Designing a nanobody against the mercuric transport protein periplasmic component

This site on the mercuric transport protein periplasmic component poses a mixed chemical problem: hydrophobic side chains and a pair of cysteines lie among acidic and basic residues. A binder must cover nonpolar surface while leaving nearby charges with either water or a suitable partner. Here the binder is a nanobody of 123 residues.

Target sequence: MRNILMIAATNLWVSVALAGAPQTVTLDVKNMYCDLCPVTVRKSLEHVPGVAEAKVDFAQKTATVKFDPDRATAAVLVKATTDAGFPSAVHK

Starting binder: QVQLVESGGGLVQAGGSLRLSCTASGRTDSILLIAWFRQAPGKERDRVSAIFWDDGFTWYHDSVKGRFTISRDNAKNTVYLQMNSLKPEDTAVYYCAALERGGTPREPHYAYWGQGTQVTVSS

This is the structural model for those sequences.
Amino acid sequence: MRNILMIAATNLWVSVALAGAPQTVTLDVKNMYCDLCPVTVRKSLEHVPGVAEAKVDFAQKTATVKFDPDRATAAVLVKATTDAGFPSAVHK
Amino acid sequence: QVQLVESGGGLVQAGGSLRLSCTASGRTDSILLIAWFRQAPGKERDRVSAIFWDDGFTWYHDSVKGRFTISRDNAKNTVYLQMNSLKPEDTAVYYCAALERGGTPREPHYAYWGQGTQVTVSS
């Protein structure tokens, strides 16, 4: 009489997507002429999955975005600001 | 289509408080943000505060920071502007306005406006 506890642990496969090395891109942002405009641009970028940080420079009309390249792309970031009414392009 | 109805304006002594309400109805899922504007006689209309519809992020003009607080009751589709430490310079008609997705937060792009509510701050 031996109690054999066979705990069948169902291995829950947790697929953790490891973040790639962060990338930074600077966008030239159009239509940013009002005092609420920088906030709207920043929020449009922060809502993109994979964005860690977005900093808007109102004087230079730029947005600098730190993001996970496995989750976001520069094209998606450009689309995000454009859909918010602020067309943008990657700064050379 | 969105309808906006303001209430809560009135006459108050300097240093007093008022709370404005803006109730949205209709197709509110298209709203990006609600803003409060004010216009005093002979002056340009100015945005004093805004709240983003989805996450409640708030913005304040420097002239009202620390005195005004904007908030939203999601269940009632209502935005509030709590105005404390009121000054005679705050005297204006106050309007709530809705910006739909795809517009910039510049005044001509606000598609829906309330009728306005008068706020008068006596010295």

All structures and binding effects below come from modelling the interfaces, not from measurement. Residues are numbered sequentially along each chain, not by an antibody scheme.

In the starting model, the binder's framework Arg47 forms a salt bridge with target Asp35 and rests against Leu36. In the binder's CDR2 loop, Phe52 and Phe57 lie against target Val39 and Lys43, Asp55 pairs with that lysine, and Trp59 covers target Asp35 and Leu36. In CDR3, Thr104 meets target Gly85 and Phe86, Pro105 nestles among target Cys34, Leu36, Cys37, Thr40 and Phe86, and Arg106 touches target Cys34.

Each step makes one substitution in the parent, the best binder so far.

Step 1. Problem: Would changing Asp54 to His in CDR2 make the design bind less well than the parent? Solution: No, it is predicted to bind better. Asp54 only grazes target His47, His54 makes no lasting contact, and binder Pro105 loses touch with target Phe86. These contacts do not explain the gain. His54 is carried forward.

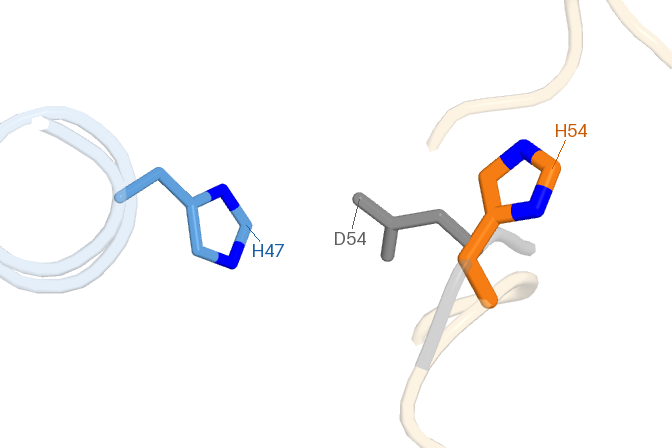
Asp54 to His near target His47, with the old side chain gray, the new one orange and the target's residues blue. Only one of the repeated predictions is pictured each time, with dashes for its possible hydrogen bonds; the text counts only contacts that most of the models share.

Step 2. Problem: Does Leu33 to Arg in CDR1 give a better binder than the parent? Solution: No, a far poorer one is predicted. Leu33 lightly brushes target Leu36, while the arginine variant cannot be placed reliably on the target. A long, charged side chain probably fits badly beside this nonpolar residue. Leu33 stays.

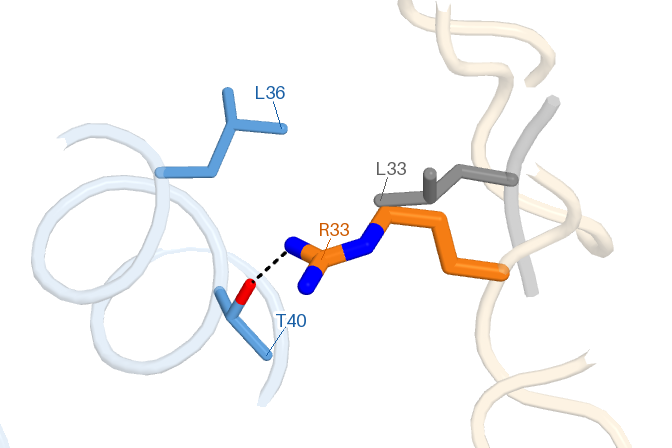
Leu33 to Arg, with target Leu36 and Thr40.

Step 3. Problem: Can Ala50 to Ser in CDR2 be made without losing binding? Solution: No, binding is expected to drop sharply. Ala50 is just within reach of target Leu36, and with serine the model finds no convincing arrangement. The added hydroxyl may be shielded from water without gaining a hydrogen bond. The parent keeps Ala50.

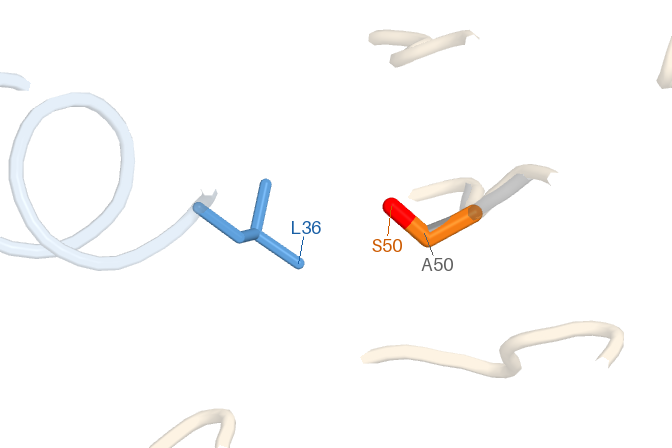
Ala50 to Ser beside target Leu36, with the variant laid onto the parent's pose.

Step 4. Problem: Is Phe52 to Tyr in CDR2 an upgrade? Solution: No, it is a large predicted downgrade. In the parent, Phe52 presses against target Leu36, Val39 and Lys43, but the variant yields no dependable complex. Tyrosine adds only a hydroxyl, which suggests little tolerance for extra bulk or polarity at the ring's tip. Phe52 remains.

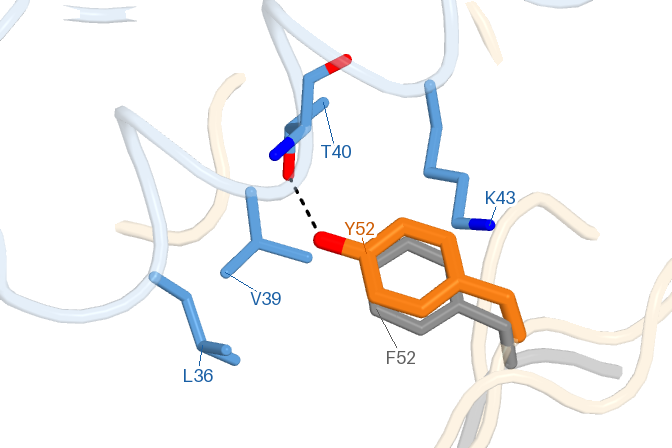
Phe52 to Tyr among target Leu36, Val39, Thr40 and Lys43.

Step 5. Problem: What consequence does Arg106 to Gln in CDR3 have for binding? Solution: Predicted binding becomes stronger. Arg106 lies against target Cys34, and Gln106 keeps that contact while also meeting target Tyr33. The shorter, neutral amide may settle more easily along this target loop. Gln106 joins the parent.

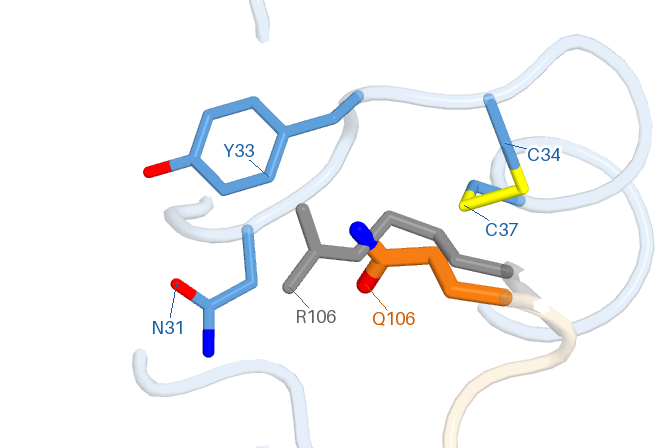
Arg106 to Gln, with target Asn31, Tyr33, Cys34 and Cys37.

Step 6. Problem: Would the Tyr110 to Ile variant, altered in CDR3, bind less well than the parent? Solution: Yes, less well by prediction. Tyr110 skims target Leu36, whereas Ile110 has no stable contact. Binder Leu32, Arg47 and Ala50 gain contacts with target Ala84, Cys34 and Leu36 respectively, but binder Pro105 loses target Cys34. The tyrosine may help position CDR3, and it stays.

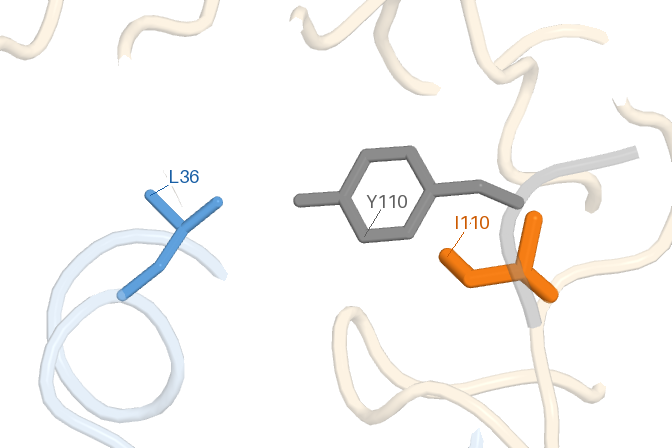
Tyr110 to Ile near target Leu36.

Step 7. Problem: Is the Phe52 to Asn version a better binder than the parent? Solution: No, it is modelled as a far poorer one. The ring that covers target Leu36, Val39 and Lys43 gives way to a small polar amide, and no reliable binding geometry emerges. Together with step 4, this suggests a need for a closely fitting nonpolar side chain. Phe52 is retained.

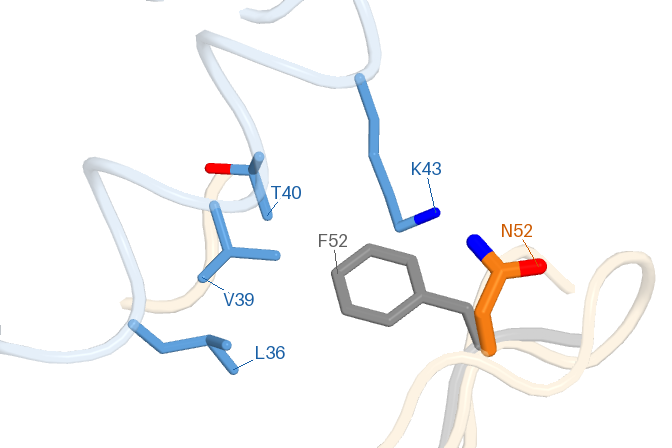
Phe52 to Asn, laid onto the parent's pose, with target Leu36, Val39, Thr40 and Lys43.

Step 8. Problem: Can Gly103 to Glu in CDR3 be made without losing binding? Solution: Yes, binding is expected to improve. Glycine and glutamate both make only glancing contact with target Ala84, so the contacts leave the gain unexplained. Replacing a flexible glycine might steady the loop. Glu103 is carried forward.

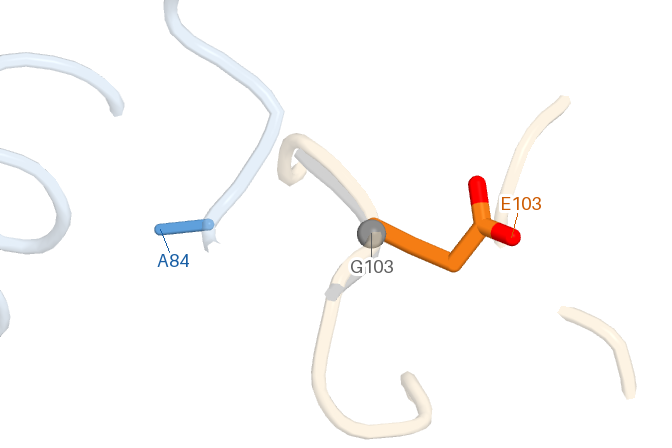
Gly103 to Glu near target Ala84.

Step 9. Problem: Is Gly102 to Lys in CDR3 an upgrade? Solution: No, the prediction is a severe downgrade. Gly102 sits lightly against target Asp83, Ala84 and Gly85. The variant adopts a different pose, in which Lys102 merely brushes target Asn31 and Tyr33. The original arrangement may lack room for a long side chain. Gly102 stays.

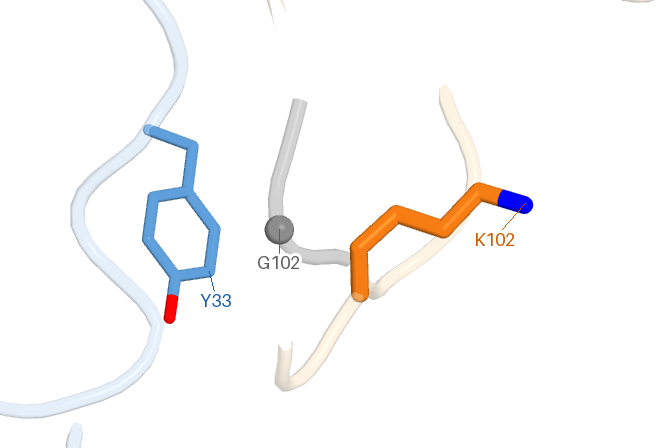
Gly102 to Lys near target Tyr33, with the parent laid onto the new pose.

Step 10. Problem: What does Pro105 to Ile in CDR3 do to binding? Solution: Computed binding becomes much weaker. The parent's Pro105 fits against target Cys34, Leu36 and Cys37, while the variant's placement is uncertain. Isoleucine is also nonpolar, so proline's compact shape or constrained backbone is probably what matters. The parent keeps Pro105.

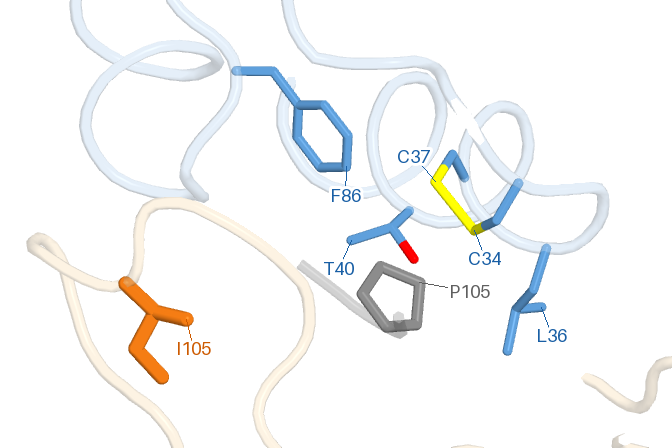
Pro105 to Ile, laid onto the parent's pose, with target Cys34, Leu36, Cys37, Thr40 and Phe86.

Step 11. Problem: Would the Asp55 to Arg variant, altered in CDR2, bind less well than the parent? Solution: Yes, it is predicted to bind far less well. Asp55 forms a salt bridge with target Lys43, and with arginine the model settles on no trustworthy complex. Reversing the charge probably turns attraction into repulsion. Asp55 remains.

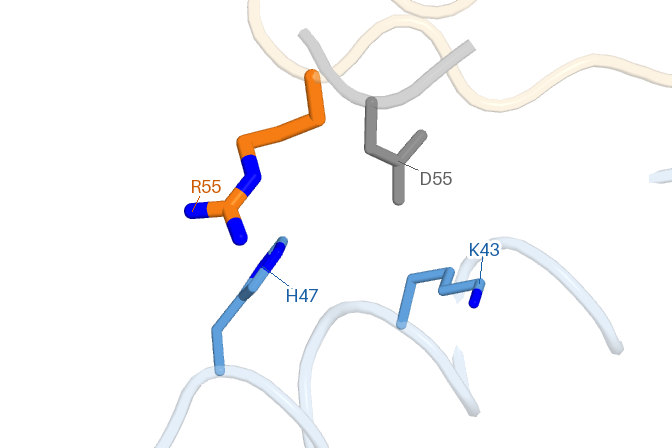
Asp55 to Arg, with target Lys43 and His47.

Step 12. Problem: Does Phe57 to Glu in CDR2 give a better binder than the parent? Solution: Yes, it is the better binder in the model. Phe57 leans on target Val39 and Lys43, whereas Glu57 forms salt bridges with target Arg42 and Lys43. Pairing with the charges on this helix appears to be worth more here than aromatic packing. Glu57 joins the parent.

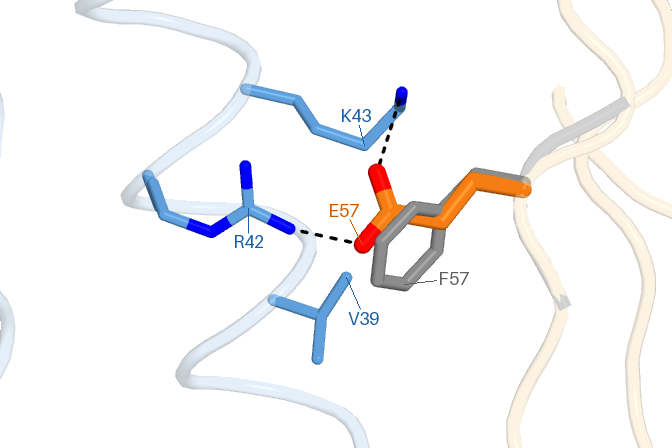
Phe57 to Glu, with target Val39, Arg42 and Lys43.

Step 13. Problem: Can His54 to Asp, which reverses step 1, be made without losing binding? Solution: Yes, binding is expected to hold about steady. Neither residue keeps a contact with the target. The earlier advantage of histidine may depend on the surrounding sequence, which has since changed, so it is weak grounds for a rule. His54 stays.

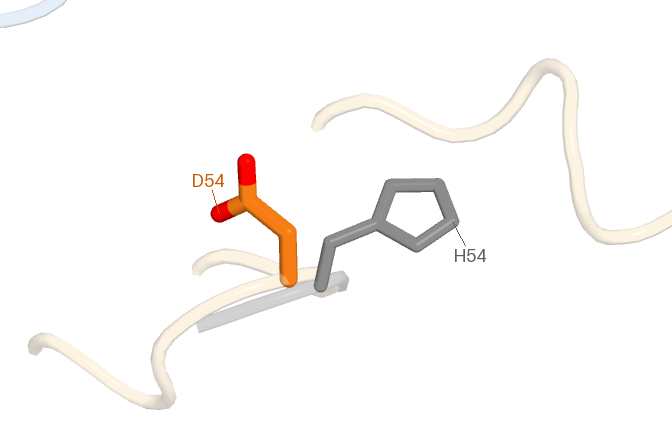
His54 to Asp, with no target residue close enough to be drawn.

Step 14. Problem: Is Gly102 to Ile an upgrade? Solution: No, it is a large computed downgrade. In place of glycine's faint contacts with target Asp83, Ala84 and Gly85, Ile102 makes a backbone-to-backbone hydrogen bond with Asp83, and binder Phe52 gains target Thr40. However, binder Pro105 loses target Cys34, and binder Gln106 loses target Tyr33 and Cys34. As with lysine, added bulk seems to disturb how CDR3 sits. Gly102 is retained.

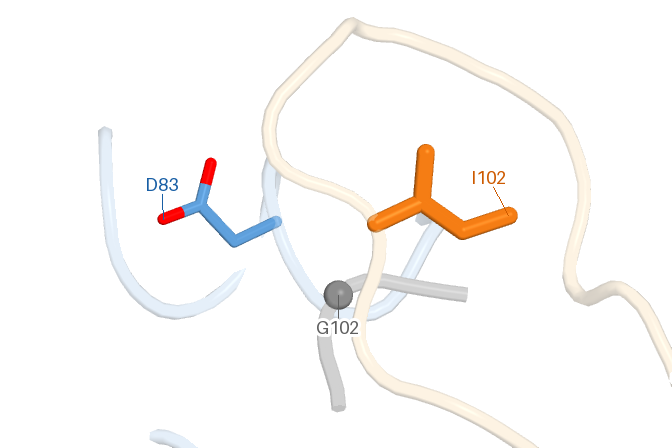
Gly102 to Ile near target Asp83, with the parent laid onto the new pose.

Step 15. Problem: What consequence does Trp59 to Pro in CDR2 have for binding? Solution: Predicted binding becomes much weaker. Trp59 spans target Asp35 and Leu36, but proline reaches only Leu36. Binder Phe52 also parts from target Leu36, and binder Gln106 from target Tyr33. Losing the broad ring, perhaps with some backbone distortion, appears to loosen the wider interface. Trp59 stays.

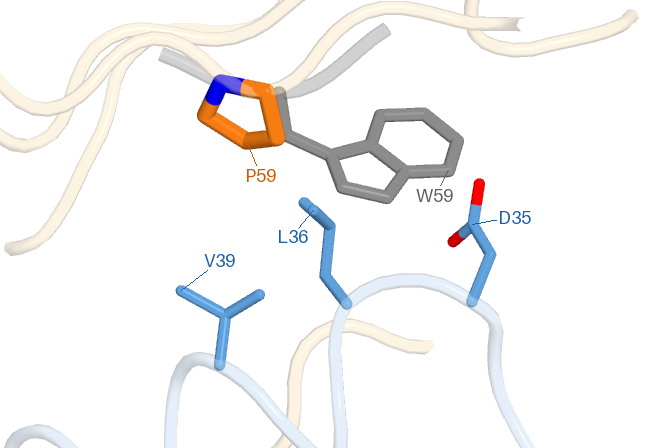
Trp59 to Pro, with target Asp35, Leu36 and Val39.

Step 16. Problem: Would the Pro105 to Leu variant bind less well than the parent? Solution: Yes, far less well according to the model. The pose shifts, and of proline's target partners Cys34, Leu36 and Cys37, leucine keeps only Leu36. Binder Trp59 gains a hydrogen bond to the backbone of target Asp35, but binder Thr104 loses target Gly85 and Phe86, and binder Gln106 loses target Cys34. As in step 10, a larger nonpolar residue seems unable to reproduce proline's shape. Pro105 remains.

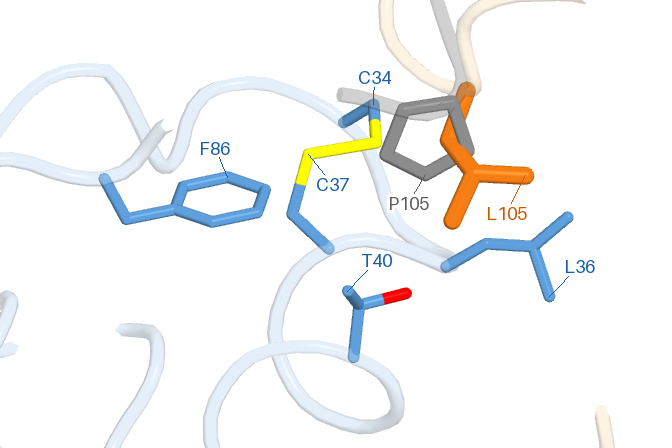
Pro105 to Leu among target Cys34, Leu36, Cys37, Thr40 and Phe86.

Step 17. Problem: Is the Tyr110 to Phe version a better binder than the parent? Solution: No, it is predicted to be poorer. Tyrosine's marginal contact with target Leu36 is not sustained by phenylalanine. Both replacements tried here lack the hydroxyl, which may help organize the loop, although the contacts do not establish this. The parent keeps Tyr110.

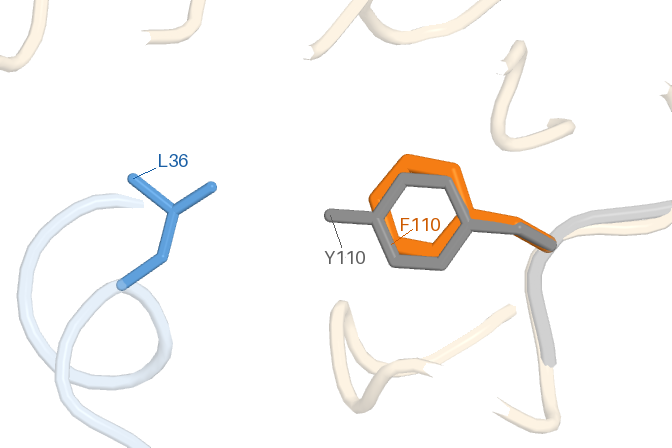
Tyr110 to Phe near target Leu36.

The best design overall is the one from step 12, carrying Asp54 to His, Phe57 to Glu, Gly103 to Glu and Arg106 to Gln. It is predicted to bind far better than the starting nanobody, and its interface is modelled with confidence.

Final binder: QVQLVESGGGLVQAGGSLRLSCTASGRTDSILLIAWFRQAPGKERDRVSAIFWHDGETWYHDSVKGRFTISRDNAKNTVYLQMNSLKPEDTAVYYCAALERGETPQEPHYAYWGQGTQVTVSS

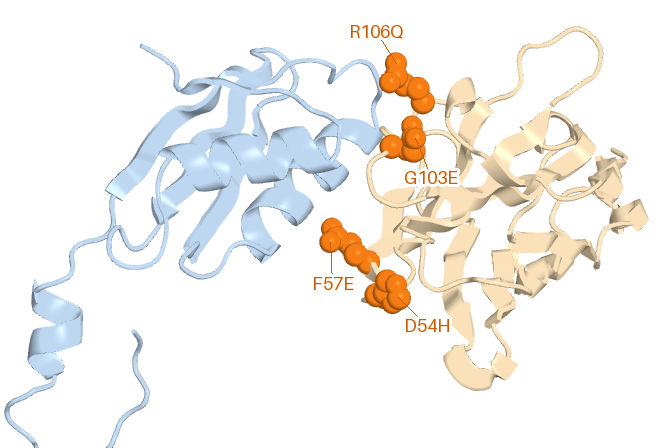
The whole final complex, with the target pale blue, the binder pale orange and the side chains that differ from the start as orange spheres.

The predictions favor a binder that fits closely around target Leu36 and matches the charges on either side. Binder Phe52 supplies a nonpolar ring against target Leu36, Val39 and Lys43, and binder Trp59 a broad one over target Asp35 and Leu36. Acidic side chains at binder positions 55 and 57 suit the basic patch of target Arg42 and Lys43. Binder Arg47 complements target Asp35, although no substitution tests it.

In CDR3, the models favor compact Pro105 against the target's cysteines and neutral Gln106 beside target Tyr33 and Cys34, with the untested Thr104 resting on target Gly85 and Phe86. They also prefer glycine at binder position 102, glutamate at 103 and tyrosine at 110, despite little direct contact. The case for histidine at 54 is uncertain.

The predictions argue against polar or charged replacements at binder positions 33, 50 and 52, positive charge at 55, proline at 59, and extra bulk at 102 or 105. At this site, a residue that hardly meets the target can still be costly to change, and a new hydrogen bond need not make up for packing lost along the target's cysteine loop.